User: The target is a MarR-family DNA-binding transcriptional regulator from the Terrabacteria group. How does this 78-residue minibinder sit on it?

Target: MLLGEINNKKEQVLEMLEQTLSEVYTKFKIHFYQEMFKKLNSRETSLTTVELFCVEIIHALKNPTVAEFANFINVSSPNAAYKVNSLIQKGYIEKVQSETDRREYHLHVTDKYYNYFNLSQKYVSTVVERAQEHFSAEQIEILDGILRDMSLELMHEVVIPPVEVN

Starting binder: SKELAAEKAFLQLMMTLQMNATPKNFAKVKKAQLDLFSATIDDDEERMEEAVKDLAKDNPEIAEAFEEFKRAARAYRQ

Predicted starting complex, target first:
Amino acid sequence: MLLGEINNKKEQVLEMLEQTLSEVYTKFKIHFYQEMFKKLNSRETSLTTVELFCVEIIHALKNPTVAEFANFINVSSPNAAYKVNSLIQKGYIEKVQSETDRREYHLHVTDKYYNYFNLSQKYVSTVVERAQEHFSAEQIEILDGILRDMSLELMHEVVIPPVEVN
Amino acid sequence: SKELAAEKAFLQLMMTLQMNATPKNFAKVKKAQLDLFSATIDDDEERMEEAVKDLAKDNPEIAEAFEEFKRAARAYRQ
């Protein structure tokens, strides 16, 4: 019975941490959606909602070809190409010829994309500024170490896009 | 405009899915969002319905947001 009580406590702690981490992640996602609503209402961006998701995926795939992009999102090749061409026309994507295979073109996000994404990154900065005021320097150092280990060791399969310089 | 209304309705549906995410259904929510996105690009209403049906069955907010999205998208296409 004591071993069952210890296991129940371990499961309880794991469920609390999972819920807390999920809540923080969800709040960042909801903030992103709220910023998109603000831009749609004020017409500050030329991107449709679908186009924004497309360019975010292209960025995350690390310079894919059109075929790689279409395959990833599981859409017809003509529809994927149409969305890519729209993003190129709007200035968010450019085609770059491969240095190793000159018949191959890769999709790169532009500086215009980073200007748009930088608005989303400001909320991370806001939360970090609040954390600095709320927590001690020692607590911040511990938090940074934990987040760094999570990013580098526990999430190594996820590629981080380039950080925009302000 | 009808285009702007359709864009807002899609975004609202995606946000409603995220707001109803829990640790237990997180994978289902992520899959639904991706499937809905793919189906919307292909303009495939059957796949749109399939993407959200399990979550909508158990969540009236998701069901309502999906019905509004369908209404707005159809009005834009005429």

Model: The binder's first helix lays F10, L11, M14 and M15 across a patch built around target Y33, F37 and F53, while E7 hydrogen-bonds to target T49. Its second helix runs from target Y25 past V50 and I73 to N79. All structures and effects here come from computed predictions of the interface, not from measurements.

User: What do F10S, S38M and D42L do in the opening round?

Model: Computed binding goes down sharply. Originally, binder F10 rests against target T49 and F53, while S38 and D42 hydrogen-bond to target I73 and N79. The variant has no reliable placement, and the loss cannot be assigned to one edit.

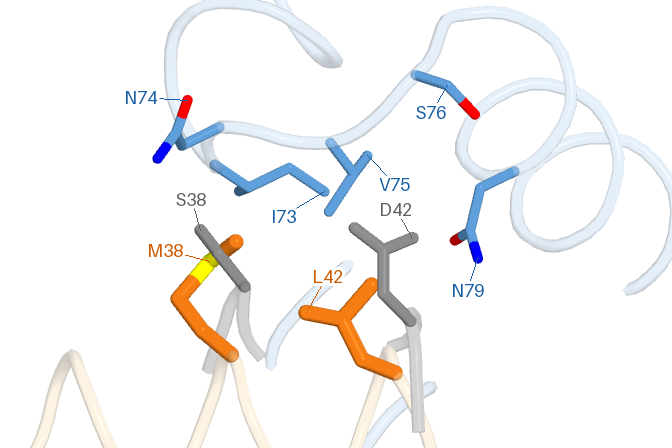
S38M and D42L near target I73, V75 and N79, with old side chains gray, new ones orange and target residues blue. Throughout, dashed lines are the polar contacts of just the one model drawn; the text goes by what most predictions agree on, which may be fewer bonds.

User: What about D42S alone?

Model: Computed binding holds steady, so the start remains the incumbent. Aspartate on the second helix touches target V75 and bonds to N79, whereas serine only grazes them. A new hydrogen bond from binder K30 to target Y25 may compensate.

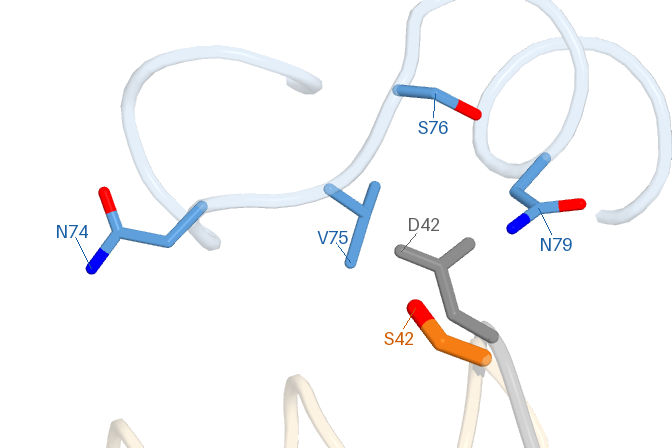
D42S beside target V75 and N79.

User: And L11V, in the first helix?

Model: It takes computed binding down. Valine keeps leucine's contacts with target Y33, F37 and T49 but loses M36, suggesting that it is too short to fill this hydrophobic site.

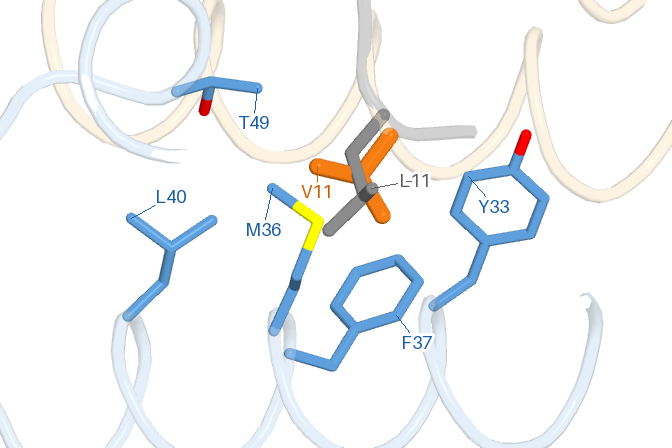
L11V among target Y33, M36, F37 and T49.

User: How do E3D, E7D and F37W fare together?

Model: Computed binding goes down, and the docking becomes uncertain. Binder E3 has no steady partner, but E7 bonds to target T49, and binder F37 nestles among target V50, F53, C54, I57 and I73. Aspartate might fall short of T49, or tryptophan might crowd its neighbours.

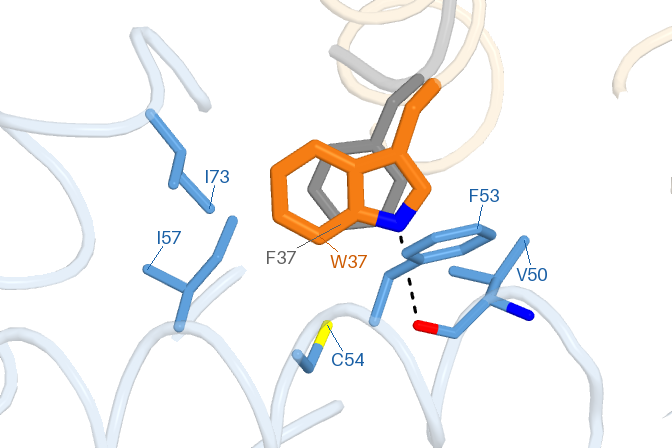
Binder F37W against target V50, F53, I57 and I73.

User: What happens with S38I?

Model: There is a large drop in computed binding, with no dependable bound arrangement. Serine on the second helix hydrogen-bonds to the backbone of target I73. Isoleucine's side chain cannot, and it is probably too bulky for such a close approach.

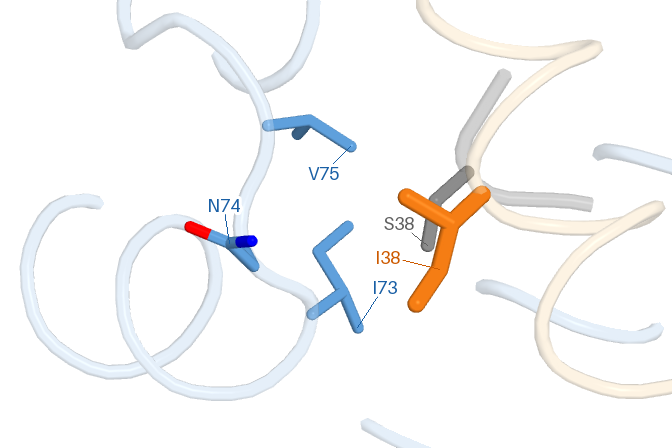
S38I next to target I73, N74 and V75.

User: What comes of a round with E7R, L11K and M14K?

Model: Computed binding falls steeply, and the new contacts cannot be trusted. These first-helix edits replace the glutamate bonded to target T49 and two hydrophobic residues lying against target Y33. Burying positive charges there is probably costly, though the edits are not separated.

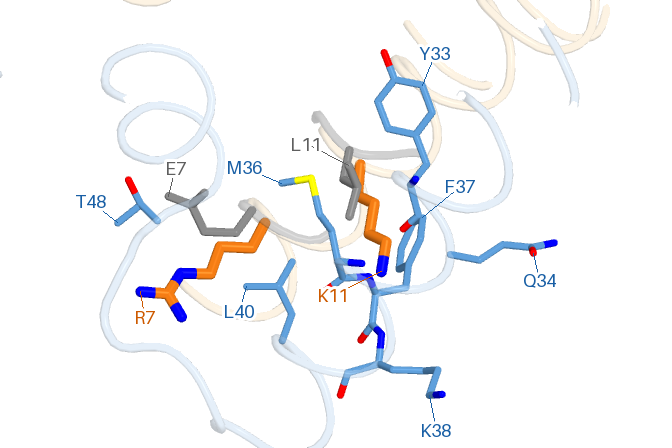
L11K and E7R, laid onto the earlier design's pose, near target Y33, F37, L40 and T48.

User: How does L11S compare with the incumbent?

Model: Computed binding is far lower, and the binder finds no convincing position. A small polar serine presumably cannot replace leucine's packing against target Y33, M36, F37 and T49.

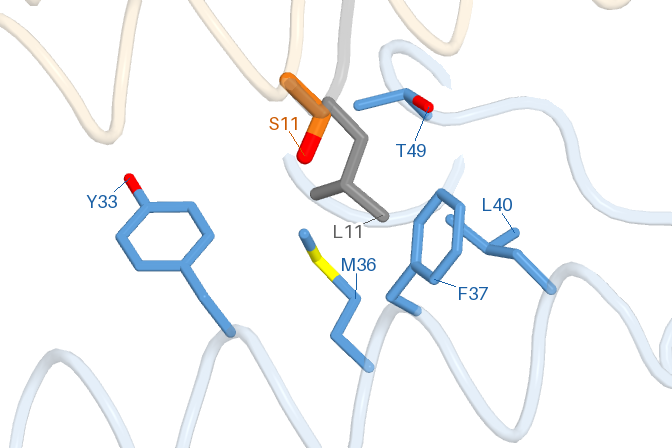
L11S facing target Y33, M36, F37 and T49.

User: And L11M?

Model: This also sends computed binding far down, leaving the geometry unresolved. Methionine is hydrophobic, but unbranched and more flexible than leucine. Taken with valine and serine, it suggests that the site around target Y33 and M36 selects for shape as well as greasiness.

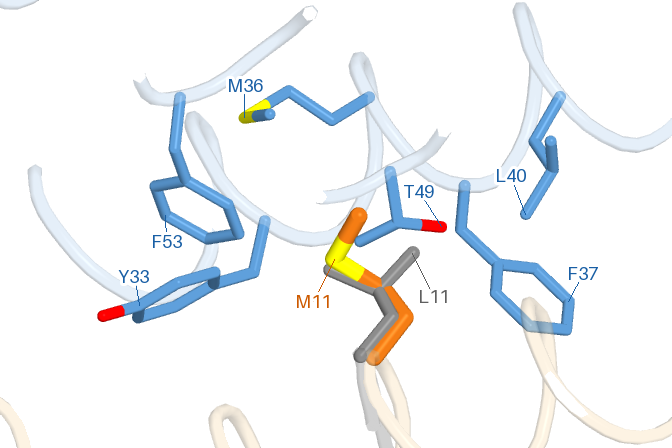
L11M with target Y33, M36, F37 and F53.

User: What does L4A do?

Model: Computed binding goes down. Near the start of the first helix, leucine leans on target L40, while alanine merely brushes target R43. Binder K8 also loses its packing against target F37, so this end of the helix may be held more loosely.

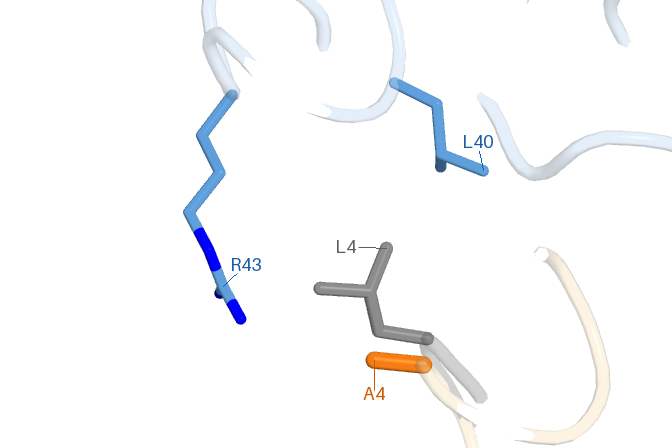
L4A near target L40 and R43.

User: What about R47L, in the third helix?

Model: Computed binding is essentially unchanged, and the edit is not kept. Arginine only skims target N74, and leucine has no lasting contact, so there seems little to lose.

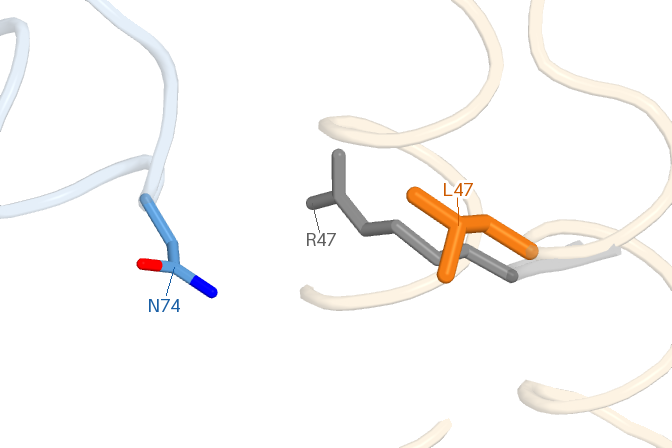
R47L beside target N74.

User: How does M15V fare?

Model: It lowers computed binding. Methionine on the first helix covers target Y33 and F37. The variant's placement is unclear, but a short, beta-branched valine may reach those rings poorly and suit the helix less well.

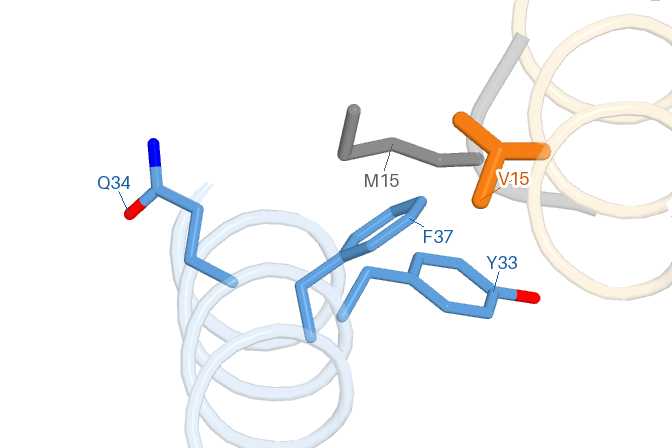
M15V near target Y33, Q34 and F37.

User: What follows from E7R, F37K and S38A?

Model: Computed binding goes down a long way, with no trustworthy model of the complex. The edits remove the side chains bonded to target T49 and I73 and put a charge where binder F37 meets hydrophobic target V50 and F53. Any of these could contribute.

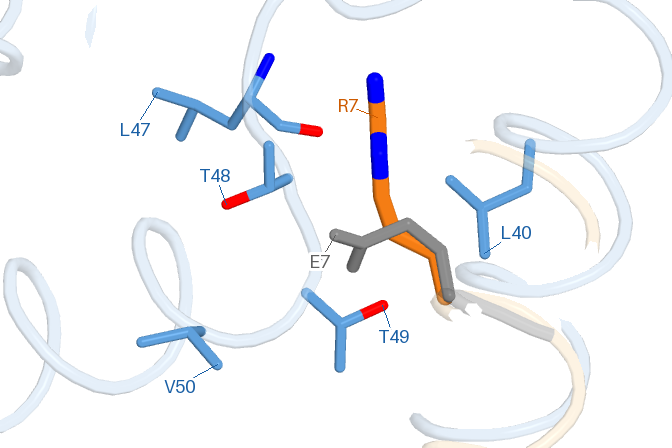
E7R, laid onto the earlier design's pose, near target L40, T48 and T49.

User: What does D42E do?

Model: Computed binding goes up, making this the new incumbent. Glutamate keeps aspartate's contact with target V75 and its hydrogen bond to N79, and adds a bond to the backbone of target S76. The extra methylene plausibly supplies the reach. Binder I41 also gains contact with target K83.

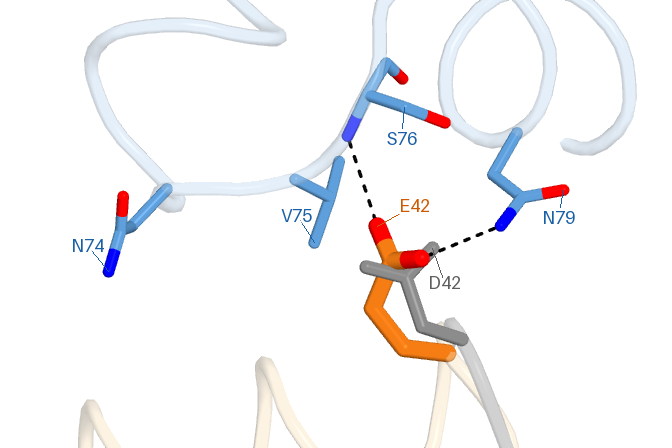
D42E alongside target V75, S76 and N79.

User: And K30E on top of that?

Model: Computed binding rises, and K30E joins D42E in the incumbent. Lysine on the second helix sits near the like charge of target K29. Glutamate probably relieves that repulsion, and it hydrogen-bonds to target Y25. Binder Q33 gains a bond to target K29, although binder L34 loses contact with target I73.

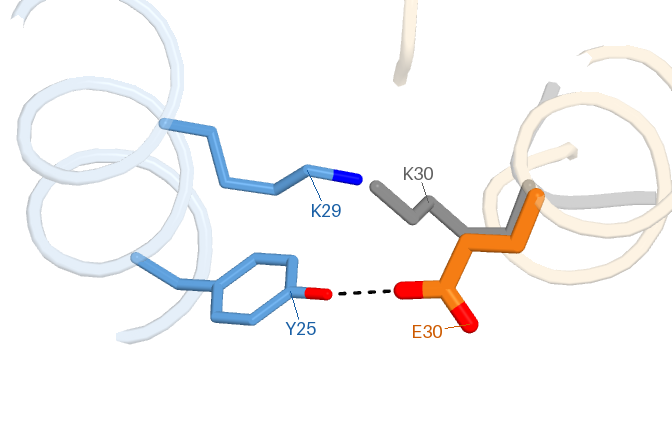
K30E near target Y25 and K29.

User: How does a round with M15L, F37I and S38G turn out?

Model: Computed binding goes up, and all three edits carry forward. Binder L15 retains target Y33 and F37 and adds I30. Binder I37 keeps only target F53 from phenylalanine's contacts, and G38 gives up serine's bond to target I73.

Elsewhere, binder L34 meets target F72, T40 meets target V50, and R47 bonds to the target I73 backbone, while binder K8's packing on target F37 and Q33's bond to target K29 disappear. Smaller side chains may let the second helix settle differently, but no single edit can take the credit.

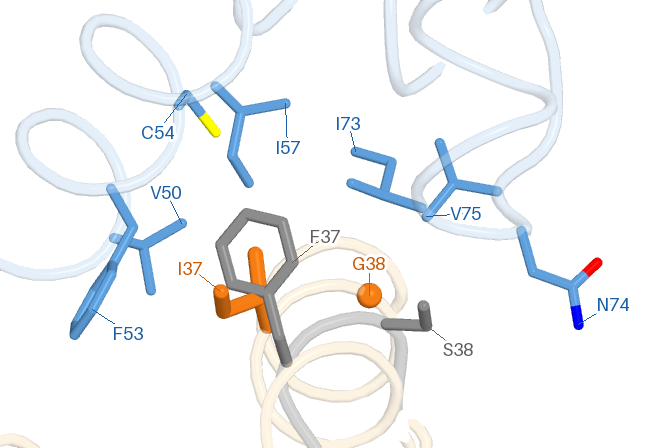
Binder F37I and S38G opposite target V50, F53, I73 and V75.

User: What about E7I, E30A and L34D?

Model: Computed binding drops far below the incumbent's, and no clear binding mode emerges. The glutamate side chains bonded to target T49 and Y25 are gone, and a charge replaces the leucine against target F72. Each is a plausible cost.

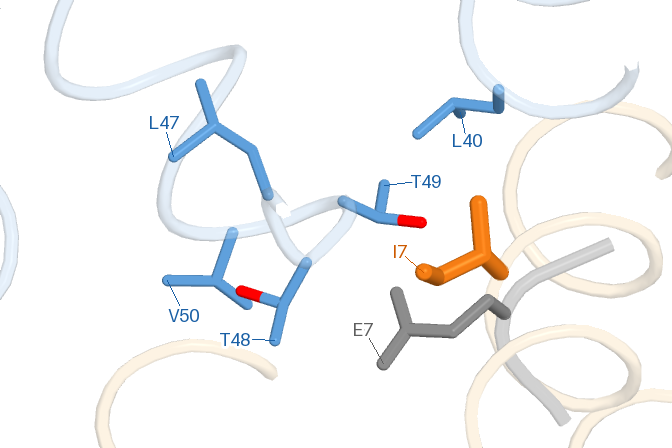
E7I beside target L40, T48 and T49.

User: And E7F, F10I and L34M?

Model: They bring computed binding down heavily. Binder F7 still touches target L40 and T48 and bonds to T49 through its own backbone, but lacks glutamate's side-chain hydrogen bonds. Binder I10 keeps target T49 while losing V50 and F53. Binder M34 adds target I57 to F72, and E30 gains a salt bridge to target K29, but R47 loses its bond to target I73. The losses apparently outweigh the gains.

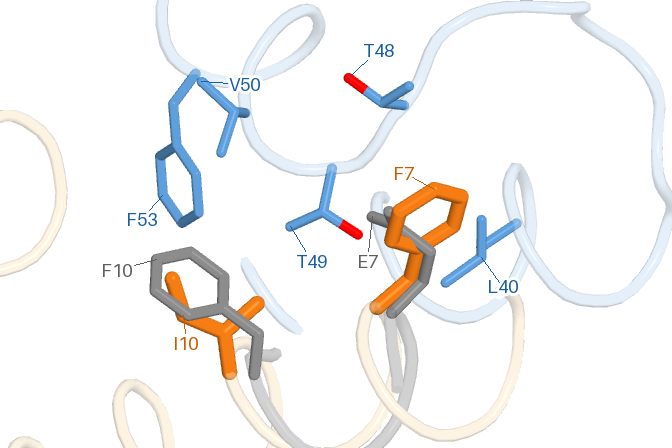
E7F and F10I with target L40, T49, V50 and F53.

User: What is the effect of E42L?

Model: Computed binding goes down. Leucine still lies against target V75 and N79 but loses glutamate's hydrogen bonds to S76 and N79, which suggests that packing alone serves this polar site less well. Binder I41 also parts from target V75, and binder R47 from target I73 and N74.

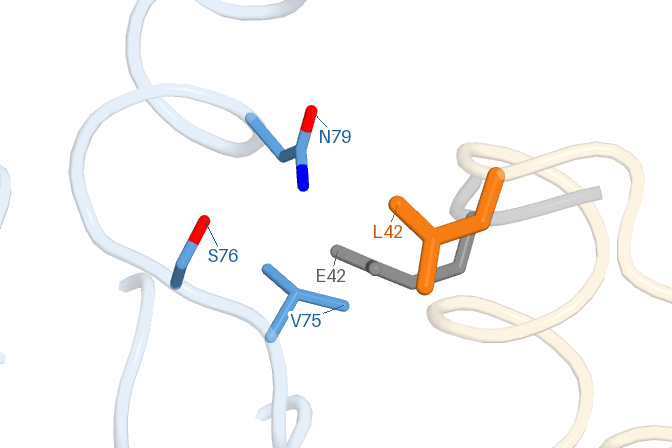
E42L next to target V75, S76 and N79.

User: Which design comes out best overall?

Model: It is the incumbent carrying M15L, K30E, F37I, S38G and D42E. Its computed binding is far above the start's, and its interface is predicted with confidence.

Final binder: SKELAAEKAFLQLMLTLQMNATPKNFAKVEKAQLDLIGATIEDDEERMEEAVKDLAKDNPEIAEAFEEFKRAARAYRQ

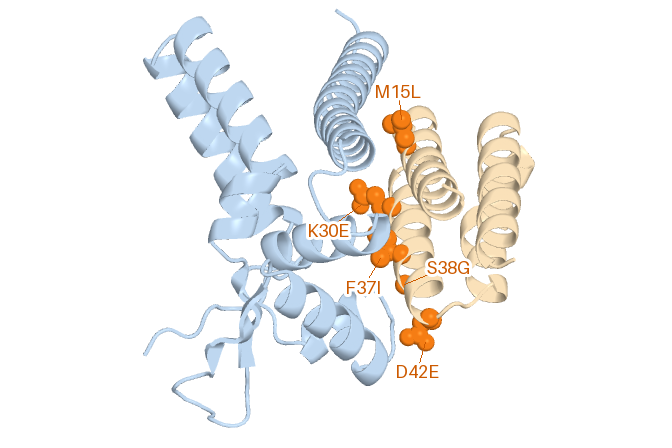
The whole final complex, with the target pale blue, the binder pale orange and side chains that differ from the start as orange spheres.

User: What does this target want from a binder?

Model: The predictions favor a hydrophobic first-helix face, with binder F10, L11, M14 and L15 covering target Y33, F37 and F53, and binder L4 on target L40. Leucine at 11 has the clearest support, since it beats every replacement tried.

Around that core, they favor glutamates that can hydrogen-bond: binder E42 to target S76 and N79, E30 to target Y25 beside the positive K29, and E7 to target T49, although position 7 changes only in combined edits. On the second helix, binder L34, I37 and I41 provide hydrophobic contact, with I37 and G38 supported only as a set with L15.

They argue against shortening binder positions 4 or 11, valine at 15, bulk at 38, a positive charge at 30 and leucine in place of E42. Less directly, they also discourage charged side chains on the binder's hydrophobic face at 11, 14, 34 and 37.